Changes to a nanobody against a DNA repair methyltransferase

A tyrosine on a helix near the target's C-terminus is the landmark of this site, with small alanines and a phenylalanine along the same helix and loops on either side. The target is methylated-DNA--protein-cysteine methyltransferase from Actinomycetes, and the binder is a 121-residue nanobody. All the structures and binding outcomes here are computed estimates, and none has been measured.

Target sequence: MHGDDGDGPPSTVDPSRPRDVSPTRPGRRHAAVPTRLGDLVVVADGEAIAGLYFPHHWTDPDPARWGEVVDPADPVIARAAAEVTAYLEGELTAFTVPVTLDGTAFQQRVWAILLDIPYAETTTYGTIARTFGNPGLAQEVGQAVGANPVSMIVPCHRVVGSDGRLTGYAGGLERKAYLLALEEFVAGCSLVDPR

Starting nanobody: EVQLVESGGGLVQPGGSLRLSCAASGFTFSRSIMGWFRQAPGQEREFVAAIIARSGNTDYSDSAEGRFTISRDNAKNTVYLQMNSLKPEDTGVYFCARQDIFSTELGPDVWGQGTQVTVSS

The predicted pose of the binder on its target:
Amino acid sequence: MHGDDGDGPPSTVDPSRPRDVSPTRPGRRHAAVPTRLGDLVVVADGEAIAGLYFPHHWTDPDPARWGEVVDPADPVIARAAAEVTAYLEGELTAFTVPVTLDGTAFQQRVWAILLDIPYAETTTYGTIARTFGNPGLAQEVGQAVGANPVSMIVPCHRVVGSDGRLTGYAGGLERKAYLLALEEFVAGCSLVDPR
Amino acid sequence: EVQLVESGGGLVQPGGSLRLSCAASGFTFSRSIMGWFRQAPGQEREFVAAIIARSGNTDYSDSAEGRFTISRDNAKNTVYLQMNSLKPEDTGVYFCARQDIFSTELGPDVWGQGTQVTVSS
Repeated sequence: MHGDDGDGPPSTVDPSRPRDVSPTRPGRRHAAVPTRLGDLVVVADGEAIAGLYFPHHWTDPDPARWGEVVDPADPVIARAAAEVTAYLEGELTAFTVPVTLDGTAFQQRVWAILLDIPYAETTTYGTIARTFGNPGLAQEVGQAVGANPVSMIVPCHRVVGSDGRLTGYAGGLERKAYLLALEEFVAGCSLVDPR
Repeated sequence: EVQLVESGGGLVQPGGSLRLSCAASGFTFSRSIMGWFRQAPGQEREFVAAIIARSGNTDYSDSAEGRFTISRDNAKNTVYLQMNSLKPEDTGVYFCARQDIFSTELGPDVWGQGTQVTVSS
């Protein structure tokens, strides 16, 4: 009972073999999204964003892990692109598109802390390290911050040195300075409310 | 009529110090990223330091780190570069630059005329 066309019973669910075939969901795929910060690579996996990379991303992400190229009109990618565009225009201060972040347990915990940094606020690598009970972890925290796979949506640009230096950013420090300056300007405009 | 006017360049011996100033006018200083770049003869302009005018957060090139300090005075719309422990390889024309956060391109969109720094024994 194999390979017959025309009458194709559904999956061959024999009584001795259950099918626990999970519902189909979109696999990993990617598209280029033009922005004022360059053409971004946006990677979706299922209903979430798994990657967001700048041109010449210093972590050198492996394109073999992005899945197939798709039209940017893909529903998940298009939603992320719209939110990134609004963010860069100063019109969005909180992302709503879901993310899926692959990493070590330590990385996952650092990235969860990043997601809690409010718009237009910053923290330091040392402050994050203290949440682990060990201020000596600042270098390891910096490595995890730099390994963030979803730029902007996971706001690693909001982590600075204790002396006010930007230090590092996988999209380049020009982009980091831009994102911080944009957020501070937008927040300053909101604080000048009408009277 | 955005203008950036550098001053403070000159001739100095190795190990000496100079302080560059950049007077800015014609734009909202606090929404800018201000920077210093330099260019030696026959070479491309290279990044030295940058400051986010509102927050004061800074970035330095590897060659500037530890020797140079960028600062600003928002009341005077002025950016400074304090250069210490100067070396002959620091010789070049130093340019003040501005990046506006609403520019269509990443990177500086306005440049000053430059000021010459010469480090010579």

Numbering runs sequentially along each chain, with no antibody scheme. At the start, the binder's Ile33 and Ile52 cover target Ala177 and Ala181, while CDR3 lies against that tyrosine, Tyr178, and nearby Phe185. CDR2 also pairs its backbone with the target loop at Gly164 and Leu166.

The first variant changes arginine 54 to lysine in CDR2, with no net effect predicted for binding. The arginine rests against target Glu184, whereas the lysine only grazes Glu184 and Gly188, and binder Ile101 gains a backbone hydrogen bond to target Arg36. With the positive charge preserved, the arginine's particular fit seems to matter little. The starting sequence remains the working design.

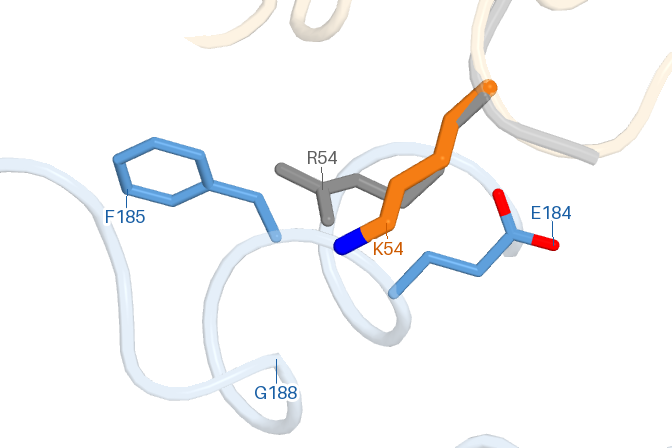
Arginine 54 to lysine, with the old side chain in gray, the new one in orange, and target Glu184, Phe185 and Gly188 in blue. Each close-up shows one of several predicted models, with close polar atoms joined by dashes; the text goes by what most predictions agree on, which may be fewer bonds.

After changing isoleucine 52 to leucine, serine 55 to threonine and phenylalanine 102 to tyrosine, the binder is predicted to bind far more loosely. Ile52 normally sits on target Ala177, Leu180 and Ala181, Ser55 hydrogen-bonds to Glu184, and Phe102 meets Phe185. The changes look conservative, yet the variant cannot be placed reliably, so there are no new contacts to identify a culprit.

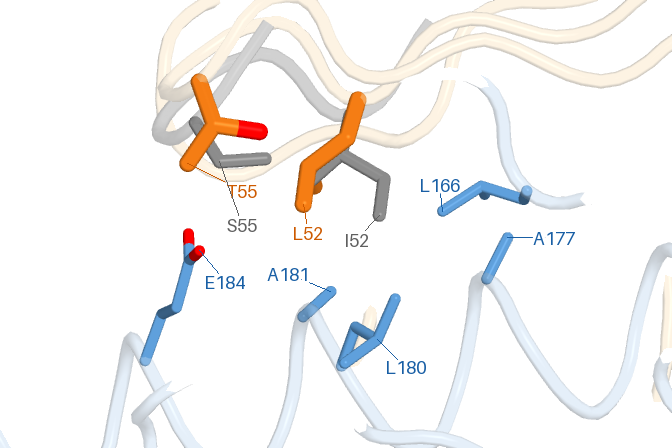
Isoleucine 52 to leucine and serine 55 to threonine, near target Ala177, Leu180, Ala181 and Glu184.

Against the working design, changing isoleucine 33 to tyrosine, arginine 54 to alanine and serine 103 to tryptophan loses heavily on predicted binding. No dependable pose emerges. Ile33 in CDR1 faces the target's two alanines, where a tyrosine may lack room, but the bulky tryptophan, replacing a serine that skims target Arg36, could also interfere.

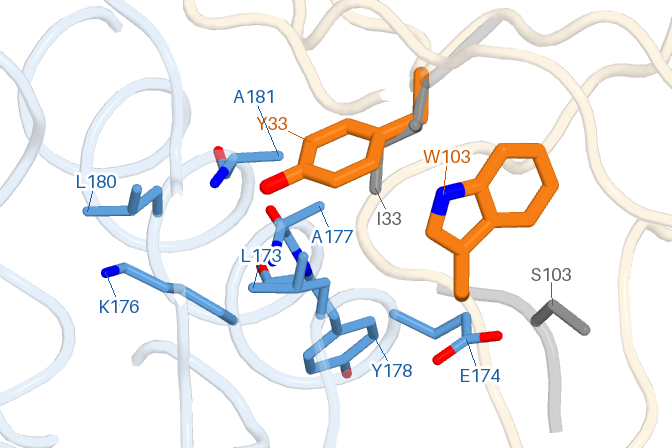
Serine 103 to tryptophan and isoleucine 33 to tyrosine, laid onto the earlier pose, with target Glu174, Ala177, Tyr178 and Ala181.

Modelled binding after changing serine 55 to threonine, isoleucine 101 to valine and threonine 104 to aspartate is greatly reduced. In the working design, Ile101 contacts target Ala181 and Phe185 and makes a backbone hydrogen bond to Tyr178. Valine would offer that patch less nonpolar surface, although the pose is uncertain and the changes near target Glu184 and Arg36 may contribute.

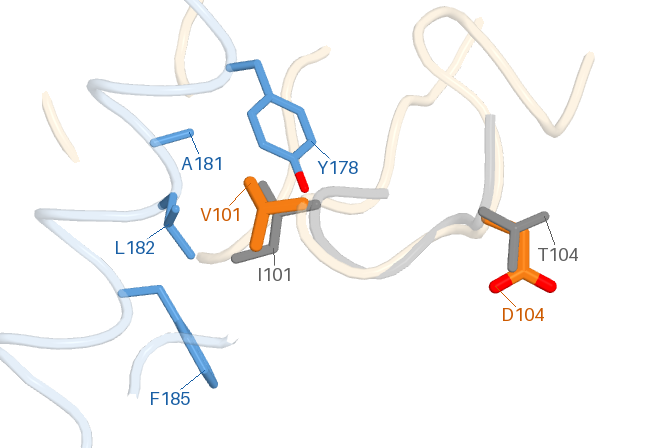
Isoleucine 101 to valine and threonine 104 to aspartate, with target Tyr178, Ala181, Leu182 and Phe185.

The next variant changes asparagine 57 to tyrosine, threonine 104 to arginine and leucine 106 to phenylalanine. What follows is a large predicted enhancement of binding. In CDR2, Asn57 touches target Leu166 and hydrogen-bonds to the Gly164 backbone. Tyr57 instead bonds to Thr122 and lies against Thr122, Val160, Gly164 and Leu166. In CDR3, Phe106 keeps the leucine's contacts with target Glu174, Arg175 and Tyr178 and also reaches Leu37.

Arg104 finds no stable partner, while Ile101 adds a backbone hydrogen bond to target Arg36 and packing against Tyr178. The two rings plausibly fill space that the smaller residues leave open, though neither is isolated here. All three changes are carried into the new working design.

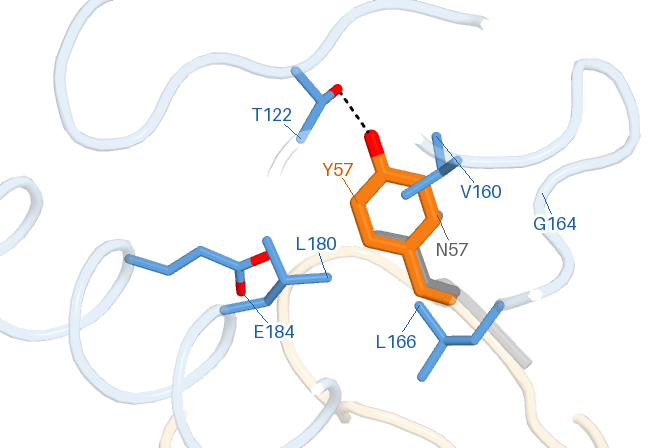
Asparagine 57 to tyrosine, with target Thr122, Val160, Gly164 and Leu166.

After changing arginine 31 to leucine, tyrosine 57 back to asparagine and isoleucine 101 to leucine, the binder is expected to hold much more weakly. Leu31 in CDR1 still meets target Phe185, but Asn57 gives up Thr122 and Val160, and Leu101 lacks the isoleucine's contact with Leu182. This fits a useful role for Tyr57 without proving it.

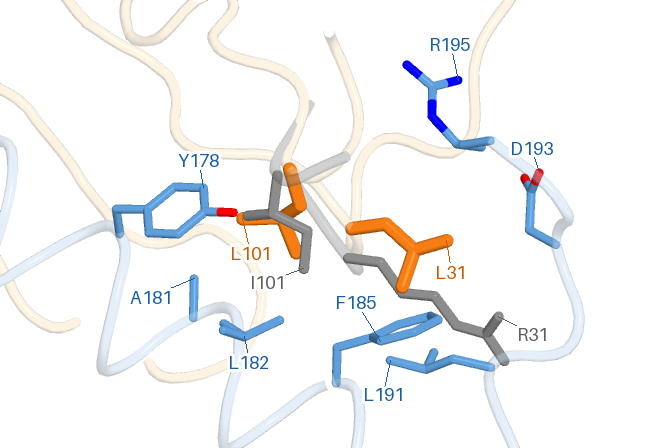
Isoleucine 101 to leucine and arginine 31 to leucine, with target Tyr178, Ala181, Leu182 and Phe185.

Set against the working design, changing phenylalanine 106 to glycine loses by a wide margin on computed binding. The ring that spans target Leu37, Glu174, Arg175 and Tyr178 is gone, and the binder has no trustworthy placement. Since this is a lone change, position 106 clearly matters in the model, probably through packing, though glycine may also loosen CDR3.

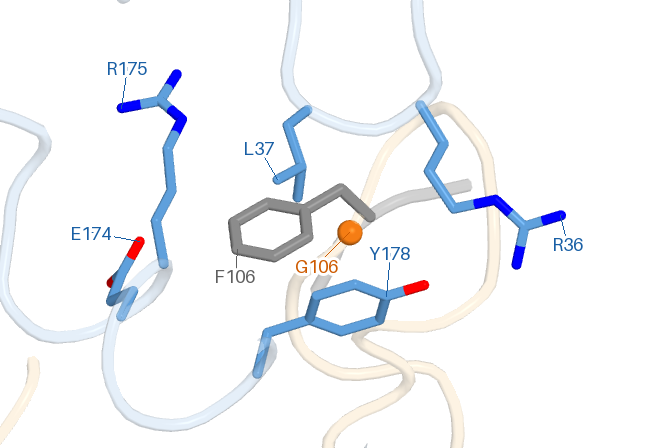
Phenylalanine 106 to glycine, laid onto the earlier pose, with target Leu37, Glu174, Arg175 and Tyr178.

Predicted binding after changing isoleucine 52 to leucine, isoleucine 101 to leucine and serine 103 to phenylalanine is sharply reduced. Both leucines keep the same packing partners, and Phe103 merely brushes target Arg36, as the serine does. Position 101 loses its backbone hydrogen bond to target Tyr178, but otherwise the contacts do little to explain so large a drop.

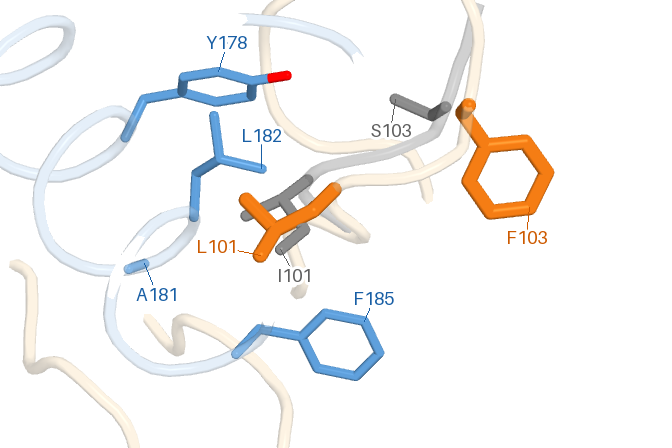
Isoleucine 101 to leucine and serine 103 to phenylalanine, with target Tyr178, Ala181, Leu182 and Phe185.

Another variant changes isoleucine 101 to phenylalanine, phenylalanine 102 to methionine and phenylalanine 106 to aspartate. The computed result is severely impaired binding. The original side chains form the nonpolar face of CDR3 over target Tyr178, Leu182 and Phe185, and the variant finds no convincing pose. A ring at 101 may crowd the helix, and Asp106 would bring negative charge close to target Glu174.

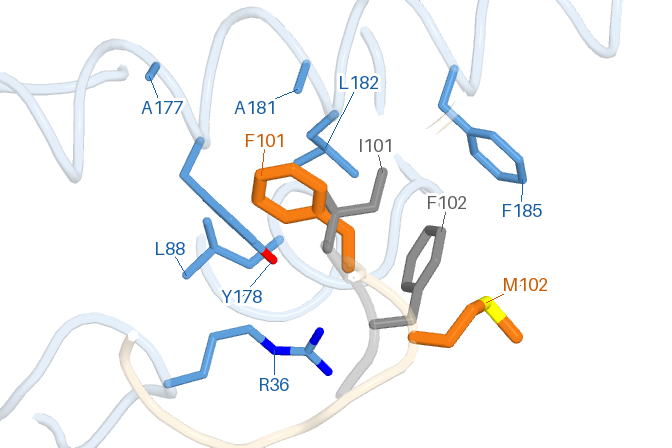
Isoleucine 101 to phenylalanine and phenylalanine 102 to methionine, laid onto the earlier pose, with target Tyr178, Ala181, Leu182 and Phe185.

After changing arginine 54 to histidine, threonine 58 to glutamine and phenylalanine 102 to valine, the binder is predicted to bind more loosely. Gln58 preserves the main-chain pairing with target Gly164 and Leu166, but His54 hardly reaches Glu184, and Val102 keeps Phe185 while losing Leu182. Ile101 also loses its backbone hydrogen bonds to target Arg36 and Tyr178, although Arg104 gains one to Arg36. The smaller residue at 102 may let CDR3 settle differently.

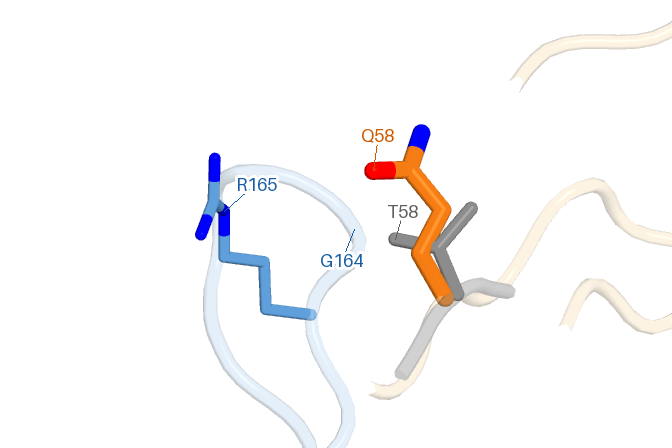
Threonine 58 to glutamine, beside target Gly164 and Arg165.

Compared with the working design, changing arginine 54 to asparagine, serine 55 to tyrosine and threonine 58 to glutamate falls far behind on predicted binding. Tyr55 retains a hydrogen bond to target Glu184 and adds packing there and on Leu180. However, the binder adopts a different pose, in which Asn54 has no lasting contact and Glu58 no longer pairs with the target backbone. The local gain apparently cannot pay for that rearrangement.

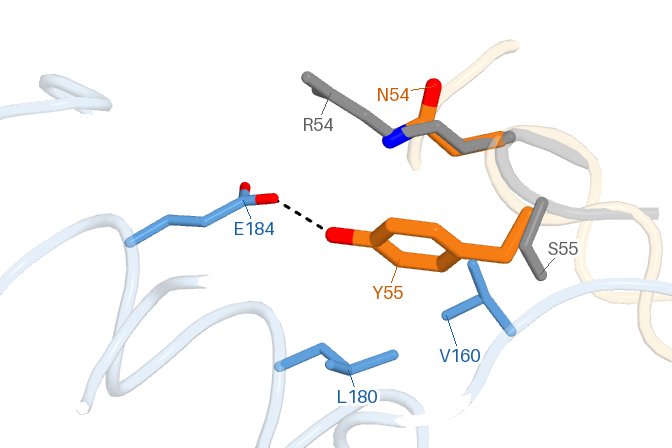
Serine 55 to tyrosine and arginine 54 to asparagine, with the old binder laid onto the new pose, near target Val160, Leu180 and Glu184.

Binding after changing glutamine 99 to aspartate is expected to be reduced. This CDR3 glutamine only glances off target Tyr178, and the aspartate makes no consistent contact. So faint a contact hardly explains the loss, and an effect of the added charge or of loop shape is only a guess.

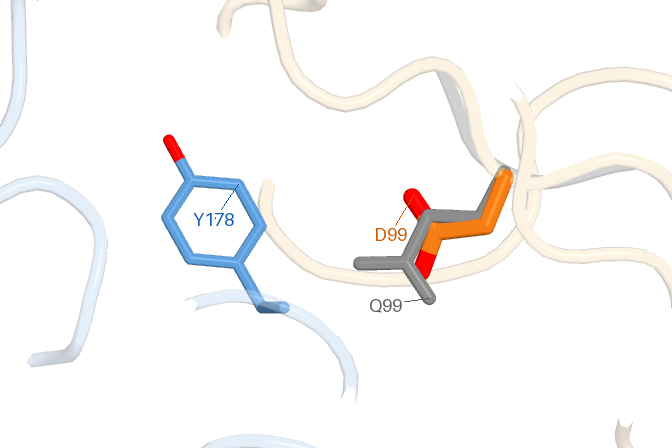
Glutamine 99 to aspartate, near target Tyr178.

The binder is next altered by changing phenylalanine 102 to isoleucine, and the model predicts impaired binding. Like the earlier valine, isoleucine holds target Phe185 but misses Leu182, and Ile101 again loses its backbone hydrogen bond to target Arg36. Being hydrophobic seems insufficient here, with the ring's reach probably supplying the difference.

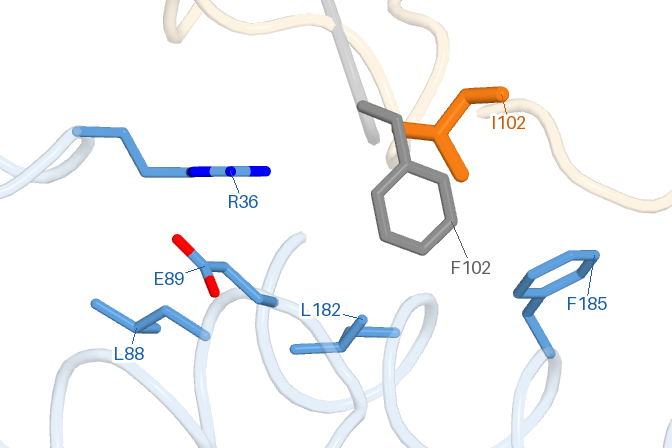
Phenylalanine 102 to isoleucine, with target Arg36, Leu182 and Phe185.

After changing tyrosine 57 to serine, serine 103 to alanine and arginine 104 to serine, the binder is modelled as binding far less tightly. Ser57 loses target Thr122 and Val160 and scarcely meets Gly164 and Leu166. Ala103 gains a backbone hydrogen bond to target Arg36, which Ser104 just brushes. Removal of the tyrosine is the likeliest cause, though again it does not come alone.

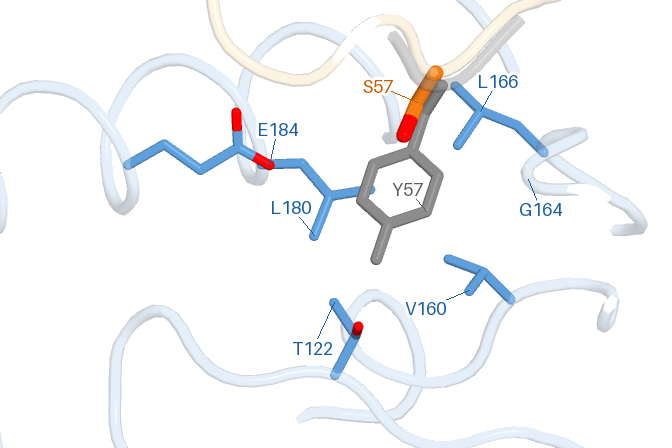
Tyrosine 57 to serine, with target Thr122, Val160, Gly164 and Leu166.

Against the working design, changing aspartate 59 to methionine wins on predicted binding. The CDR2 aspartate lies against target Leu166 and Leu173, whereas methionine runs along Leu173, Glu174 and Ala177. A flexible nonpolar chain probably suits these surroundings better than a carboxylate, which is costly to shield from water and may repel Glu174. The change is kept.

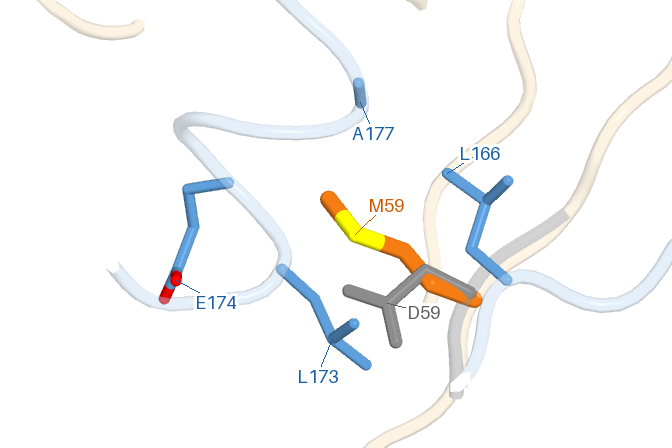
Aspartate 59 to methionine, with target Leu166, Leu173, Glu174 and Ala177.

That variant is the best design overall, carrying Tyr57, Met59, Arg104 and Phe106. Its interface is modelled with confidence, and it is predicted to bind far better than the starting nanobody.

Final nanobody: EVQLVESGGGLVQPGGSLRLSCAASGFTFSRSIMGWFRQAPGQEREFVAAIIARSGYTMYSDSAEGRFTISRDNAKNTVYLQMNSLKPEDTGVYFCARQDIFSREFGPDVWGQGTQVTVSS

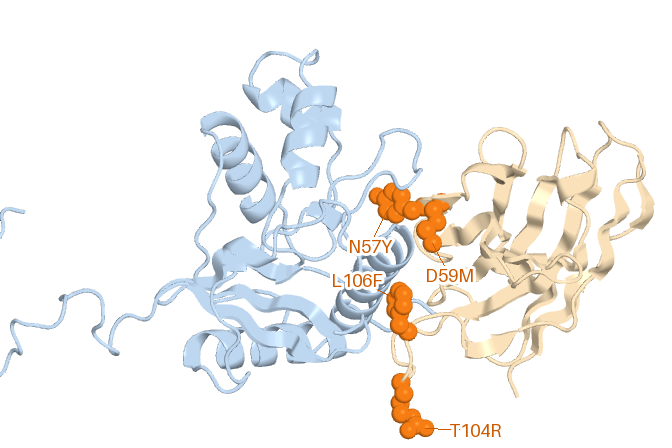
The whole final complex, with the target in pale blue, the binder in pale orange and the side chains that differ from the start as orange spheres.

For this target, the predictions favor close nonpolar coverage of the helix, with aromatic rings reaching out to the neighboring loops. In CDR3, that means phenylalanine at 106 against target Leu37 and Tyr178, and phenylalanine at 102 across Leu182 and Phe185. In CDR2, it means methionine at 59 beside target Leu173 and, on the evidence of combined changes, tyrosine at 57 reaching Thr122. The favored pose also keeps binder Thr58 paired with the target backbone and Ser55 bonded to Glu184.

The binder's isoleucines at 33, 52 and 101, which cover the target's alanines, are safest retained, although they are only ever replaced alongside other changes. Position 54 accepts lysine in the starting design, and Arg104 has no demonstrated role. The predictions argue against shrinking the aromatic residues, placing aspartate at 59 or 99, and gaining a local contact at the expense of the backbone pairing in CDR2.